Side-chain changes in an antibody Fv designed against a RelE/ParE family toxin

The target is a type II toxin-antitoxin system RelE/ParE family toxin from Phenylobacterium: MTRSVRRSAAAEQDLTDIWVTIAKDRPLVADRVLTALLEAEDRLADHPQLGRLRPELPGQLRSWSVAPFVIFYRVLEDQILVIRVLHGARDLGDALPASDGE

We start from this antibody Fv: VH: QVQLVQSGAEVKKPGASVKVSCKAFGYTRNQIFSHWVRQAPGQGLEWVGWISLDSGLKKYAQKFQGRVTMTRDTSISTAYMELSRLRSDDTAVYYCARIDTSPGLAFGSWGQGTMVTVSS VL: DIQMTQSPSSVSASVGDRVTIACQASQYISNYINWYQQRPGKAPQLLIYKVSNLHSGVPSRFSGSGSGTDFTLTINSLQPEDFATYYCQQDTVTLSTFGGGTKLEIK

The two are predicted to dock like this:
Amino acid sequence: MTRSVRRSAAAEQDLTDIWVTIAKDRPLVADRVLTALLEAEDRLADHPQLGRLRPELPGQLRSWSVAPFVIFYRVLEDQILVIRVLHGARDLGDALPASDGE
Amino acid sequence: QVQLVQSGAEVKKPGASVKVSCKAFGYTRNQIFSHWVRQAPGQGLEWVGWISLDSGLKKYAQKFQGRVTMTRDTSISTAYMELSRLRSDDTAVYYCARIDTSPGLAFGSWGQGTMVTVSS
Amino acid sequence: DIQMTQSPSSVSASVGDRVTIACQASQYISNYINWYQQRPGKAPQLLIYKVSNLHSGVPSRFSGSGSGTDFTLTINSLQPEDFATYYCQQDTVTLSTFGGGTKLEIK
């Protein structure tokens, strides 16, 4: 059974902020970045163990890079839950405690 | 300014399919996604999904998964929405809409609507 | 999934009145909260984007406000052309959700 992709409220906001920020000046680049991120999510839903396990982070998170961004997700029975999509240079401590809710 | 012109009204029987077109005229550089929104008679607006006009990437509302297919033909600036296995409750006006990257995600341009009537 | 609850579903008002329409999101996802006006037999038209920004050509008697999950549209000094149905929308790059609509009728 192929897992579906679900996103936390914070992850939806992350994707939207990424797209809007780029699209102001570079709309085709914004589309390509969004496409790469969404295709990566679909690949992770099909192969949930591809992402690096992050035991130092709460909630049994895995991470997958789509440079310069990192997808943080959990594997659930019939879906993956994307917790955050963050720029790779960002401080993870502040960003990840907010990601457990929708 | 962009004008969105949709195909004409359709009358269909239950179980058939319908394909609505939406052709853009004017400058479309900042209008990447073609959205589809429907409105049953006397009812509110219901989002159906979107297709990226550049990449062909698409997202559908869960209610329509498995019945809707969105496509585009970039050579004629046209987006399409096909809805299959029609039911009487699919009777609605179907709108195409485009976001403009200048205000972000708001639907700044709308087609005139296509009435699809499903009746035996 | 996000639900947008819009209230009231209808309102009767007179020219010159002030009307406030509320929209509540089931959860906060995005500050891309937009408002649309739909006149009978016409496609919707954008009024306000990103909570409070007036779209080009929209009269200043329209205003939007809110934060978190609670948002409002206010129409000061209603004009005859303002009698229409109004929709709120929360939009993200991956999905869009409309409120149920508020029909504004002349008293």

The site is largely helical. VL meets target R7, E12, L15 and T16, VH covers target P27, D31, T35 and L38, and both reach target W19 and L34. Antibody residues carry a VH or VL label, and numbering runs sequentially along each chain, without an antibody scheme. Every structure and binding effect here is computed, not measured. We compare each candidate with the parent, the best design so far.

We begin with VL I29Y, and predicted affinity increases. The isoleucine in CDR-L1 only grazes target A9, E12 and Q13, whereas tyrosine rests against A9 and E12. The larger ring probably closes a gap to the helix. This candidate becomes the parent.

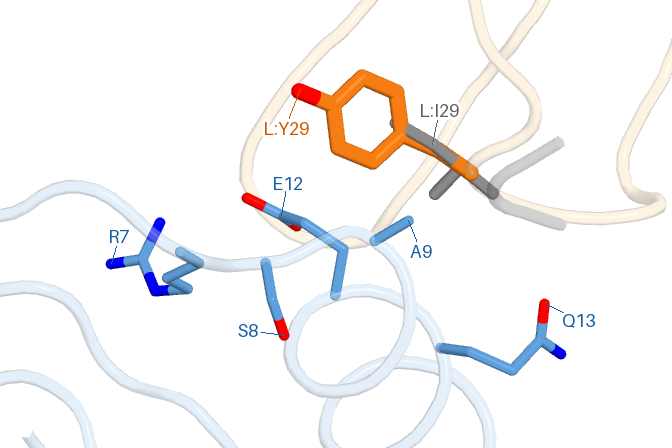
VL I29Y near target A9, E12 and Q13, with the old side chain gray, the new one orange and target residues blue. Throughout, dashed lines are the polar contacts of just the one model drawn; the text goes by what most predictions agree on, which may be fewer bonds.

With VH I99L, in CDR-H3, predicted affinity holds steady. Either isomer just brushes target W19, and VH I32 loses its contact with target P27 at no evident cost. The parent stays.

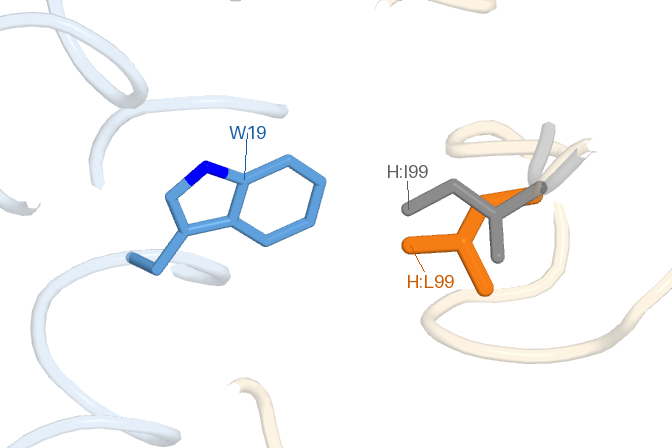
VH I99L beside target W19.

Combining VH N30L with VL Q27I and Y32W leaves predicted affinity about the same. Leucine settles against target P27, VL position 27 still skims target A9, and tryptophan keeps target V20 but gives up T16. Gain and loss may cancel, and none is kept.

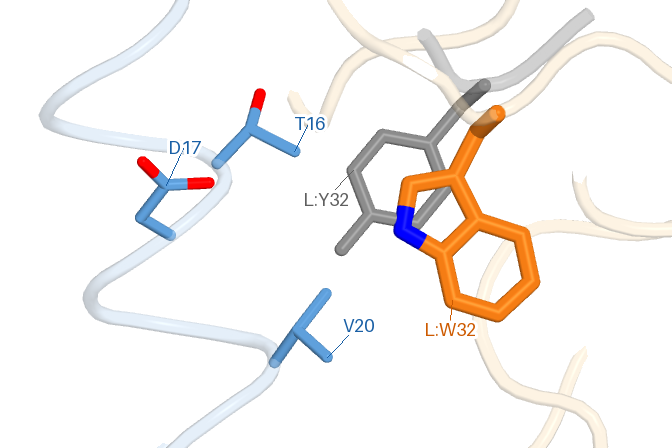
VL Y32W with target T16, D17 and V20.

Next come VH I32P, K59R and S102G, and predicted affinity hardly moves. Proline keeps target D31 while VH N30 takes over target P27, and position 102 makes no lasting contact. Arginine adds a salt bridge to target D42 and a hydrogen bond to the backbone of target L38 but, like lysine, sits near the positive target R7. We keep the parent.

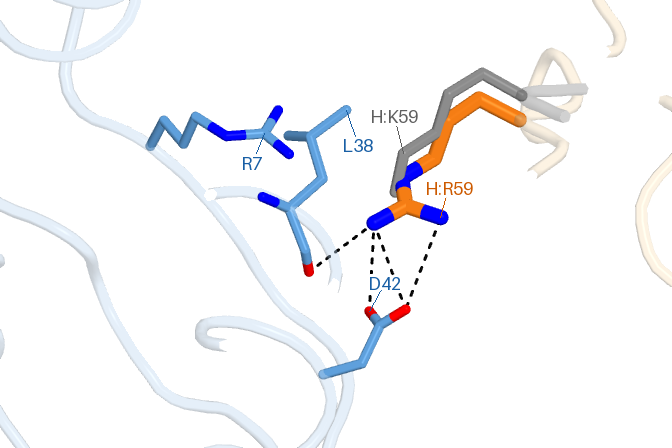
VH K59R among target R7, L38 and D42.

For VH I32R with VL Y29H and S30T, predicted affinity decreases. Arginine gives up target P27 and D31, histidine loses target E12, and the hydrogen bond from VH S55 to target T35 disappears, along with some packing against target L38. New contacts, from threonine to target Q13 and from VL Y32 to target D17, apparently cannot compensate.

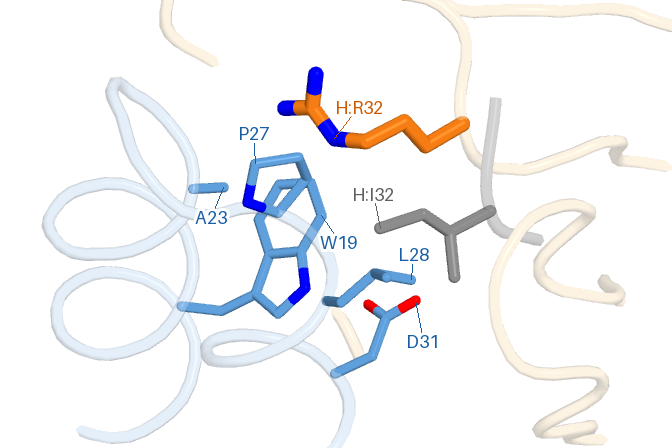
VH I32R with target W19, A23, P27 and D31.

VH F33L makes little difference to predicted affinity. The smaller CDR-H1 side chain retains target W19 and loses L34, so a ring seems dispensable here. The parent keeps its phenylalanine.

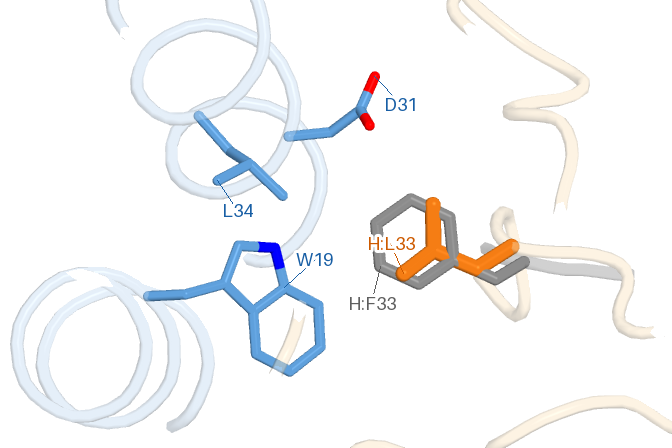
VH F33L near target W19, D31 and L34.

When VH D54Q and L105V accompany VL V93Y, predicted affinity decreases sharply. Glutamine replaces a like-charge pairing with a hydrogen bond to target D31, which looks favorable. But VH position 105 trades target W19 for T16, and the CDR-L3 tyrosine reaches target L38 while losing valine's fit against L15 and T16. Its bulk may be the problem, though this candidate cannot isolate it.

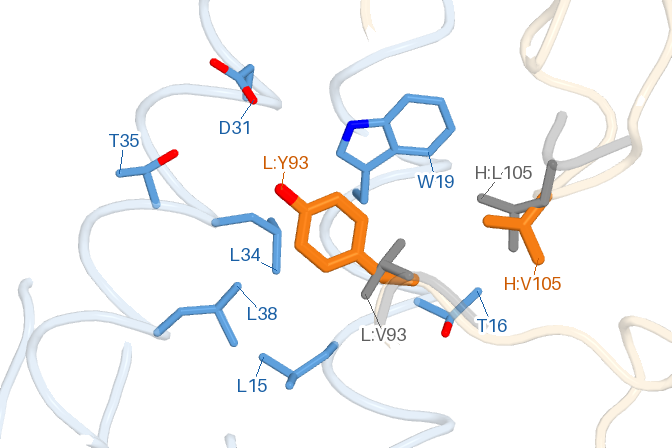
VL V93Y and VH L105V with target L15, T16, W19, L34 and L38.

VL Y28H, Y32F and T92D together bring a large decrease in predicted affinity. The complex cannot be modelled reliably, so the new contacts are unknown. In the parent, VL Y28 skirts target A9 and Q13, VL Y32 covers target T16 and V20, and VL T92 hydrogen-bonds to target E12. An aspartate would plausibly repel that glutamate.

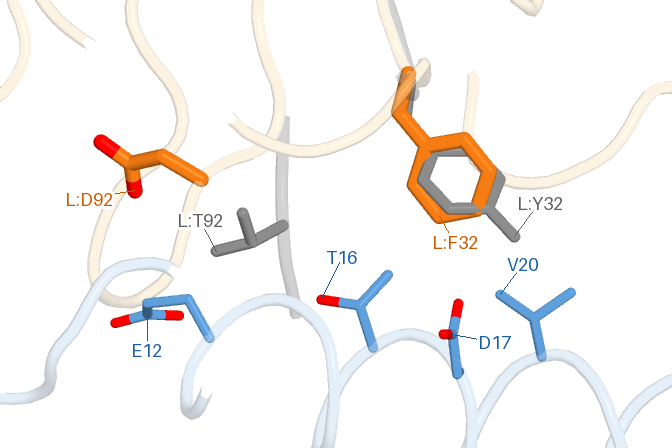
VL Y32F and T92D laid onto the parent's pose, near target E12, T16 and V20.

Now take VH R29E and P103L with VL I33V: predicted affinity increases. The contacts do not explain it. VH position 29, in CDR-H1, only grazes target P27 before and after, the other two have no persistent partner, and some packing against target R7 and L38 is lost elsewhere. An effect on loop shape is possible. All three changes carry forward.

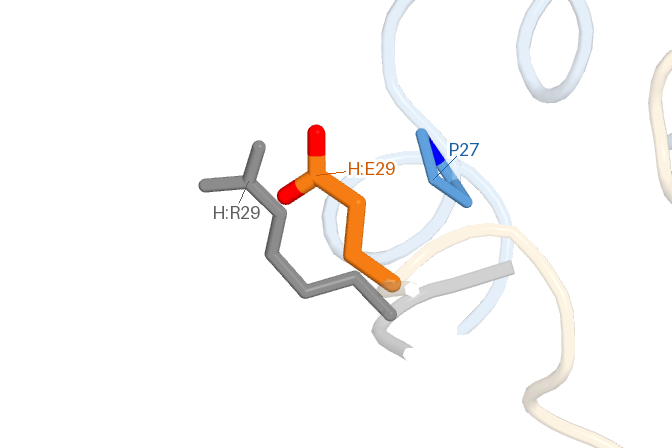
VH R29E beside target P27.

On its own, VL Q27I leaves predicted affinity essentially unchanged. Both side chains make only glancing contact with target A9, so isoleucine probably finds little surface to bury. It is not kept.

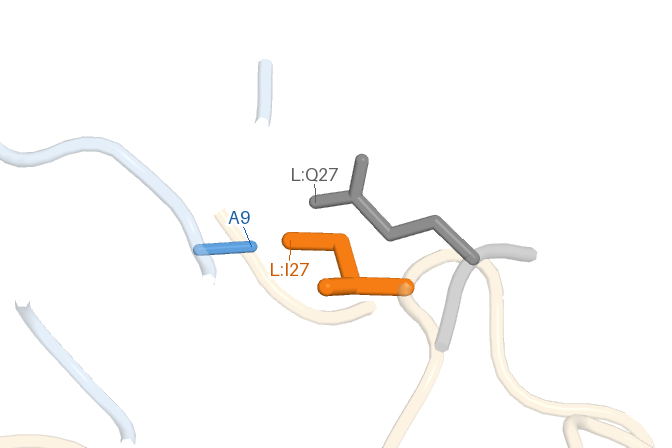
VL Q27I beside target A9.

The candidate with VH D54F, VH T101M and VL Y29N shows decreased predicted affinity. Phenylalanine lies against target D31 but leaves L28. Methionine reaches target P27 but sacrifices threonine's hydrogen bond to the backbone of target A23. Asparagine loses the ring's contacts with target A9 and E12. Any of these losses could contribute.

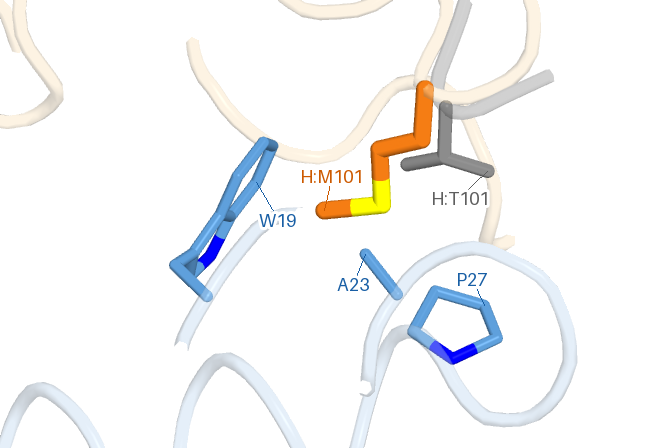
VH T101M with target W19, A23 and P27.

Put VH S52R together with VL Y29N and V93Y, and predicted affinity decreases steeply. No dependable binding geometry emerges. The parent's serine hydrogen-bonds to target D31 and its valine nestles among target L15, T16, W19 and L34, so larger residues may crowd both spots. The ring against target A9 and E12 is also gone.

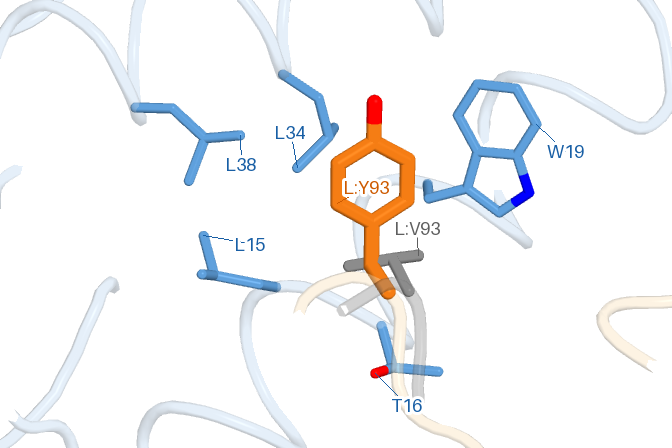
VL V93Y with target L15, T16, W19, L34 and L38.

With VH L57K, in CDR-H2, predicted affinity stays level. Leucine touches target L34, T35 and L38, while lysine keeps L38 and forms a salt bridge with target D42. The charge pair may merely repay the lost packing, and the parent stands.

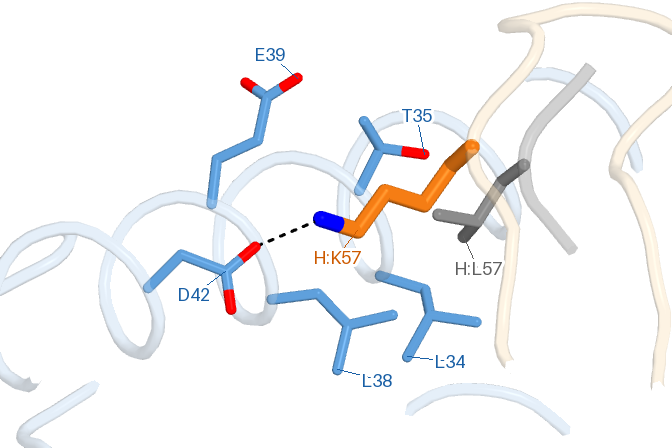
VH L57K near target L34, T35, L38 and D42.

VH L57K joined by VH G108D and VL D91M increases predicted affinity. Lysine again pairs with target D42, and now lies along T35, L38 and E39. Neither of the other positions contacts the target steadily, before or after, yet VL Y28 gains a backbone hydrogen bond to target Q13. Since lysine alone is neutral, one or both CDR3 changes probably help indirectly. This is the new parent.

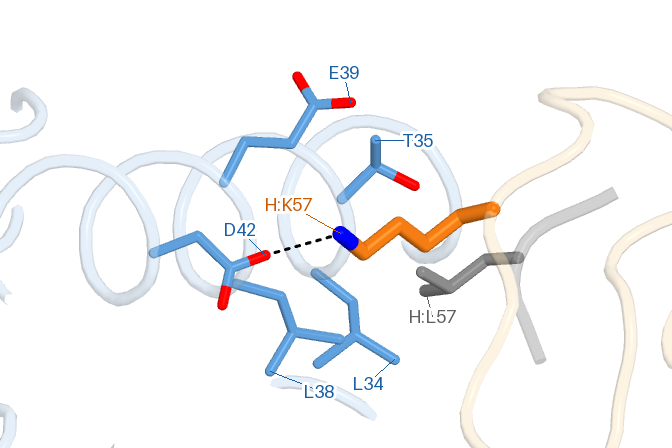
VH L57K with target T35, L38, E39 and D42.

With VH F33L, K57D and G104L, we see predicted affinity decrease. Aspartate keeps only target T35, losing the salt bridge and bringing negative charge toward target E39 and D42, a likely penalty. VH position 33 loses target W19, while the leucine at VH 104 gains target V20 and K24.

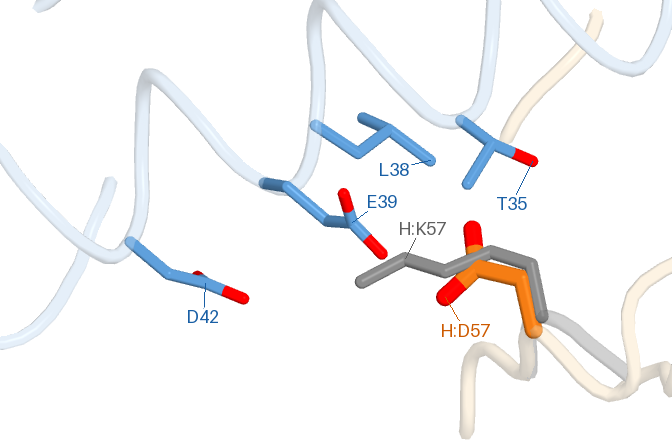
VH K57D near target T35, L38, E39 and D42.

VH D54Y and K57D plus VL Y29K decrease predicted affinity greatly. The placement of this Fv is too uncertain to read contacts from. Removing both the positive partner of target D42 and the ring against target A9 and E12 may contribute, as may added bulk near target L28 and D31.

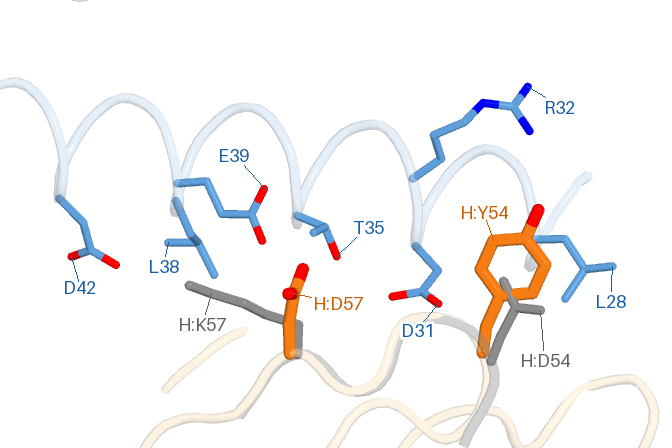
VH K57D and D54Y laid onto the parent's pose, near target L28, D31, E39 and D42.

For VH D54F with VL Q27V and V93L, predicted affinity decreases. Phenylalanine contacts target L28 and D31 without aspartate's like charge, but VL position 27 loosens from target A9. Leucine keeps the backbone hydrogen bond to target T16 yet loses packing against L15 and T16, again suggesting a space sized for valine.

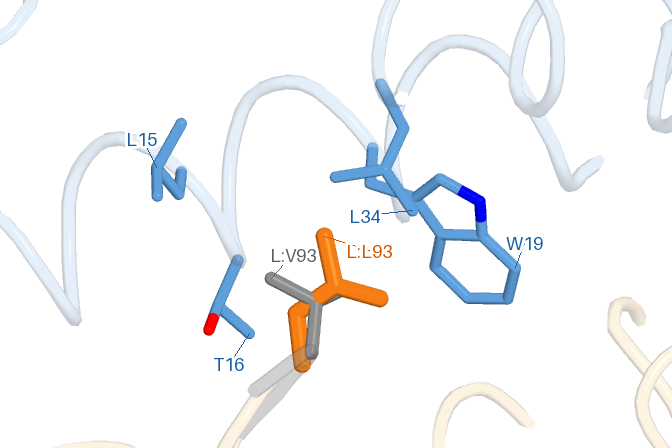
VL V93L among target L15, T16, W19 and L34.

The best design overall carries VH R29E, L57K, P103L and G108D with VL I29Y, I33V and D91M, and its predicted affinity is far above the start's: VH: QVQLVQSGAEVKKPGASVKVSCKAFGYTENQIFSHWVRQAPGQGLEWVGWISLDSGKKKYAQKFQGRVTMTRDTSISTAYMELSRLRSDDTAVYYCARIDTSLGLAFDSWGQGTMVTVSS VL: DIQMTQSPSSVSASVGDRVTIACQASQYYSNYVNWYQQRPGKAPQLLIYKVSNLHSGVPSRFSGSGSGTDFTLTINSLQPEDFATYYCQQMTVTLSTFGGGTKLEIK

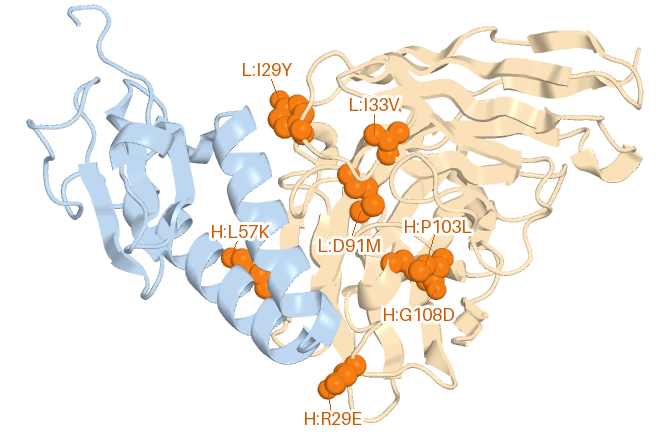
The final complex, with the target pale blue, the Fv pale orange and side chains that differ from the start as orange spheres.

So what does this target want? The predictions favor a nonpolar center around target W19, supplied by VH F33, I99, T101 and L105 and a compact valine at VL 93. Leucine is tolerated as a single change at VH 33 or 99. Around that center, small hydroxyl side chains make hydrogen bonds: VH S52 and S55 to target D31, and VL T92 and T94 to target E12. Tyrosine at VL 29 is the only change that increases predicted affinity alone. VH 57 accepts leucine or lysine, and the lysine facing target D42 is favored in company with loop changes outside the contact surface.

The predictions argue against larger residues at VL 93, losing the tyrosine at VL 29, and acids at VH 57 or VL 92, where the target is already acidic. Replacing VH D54 never comes with a gain either, despite its closeness to target D31. These warnings all rest on combined changes, so the share of each position remains an inference.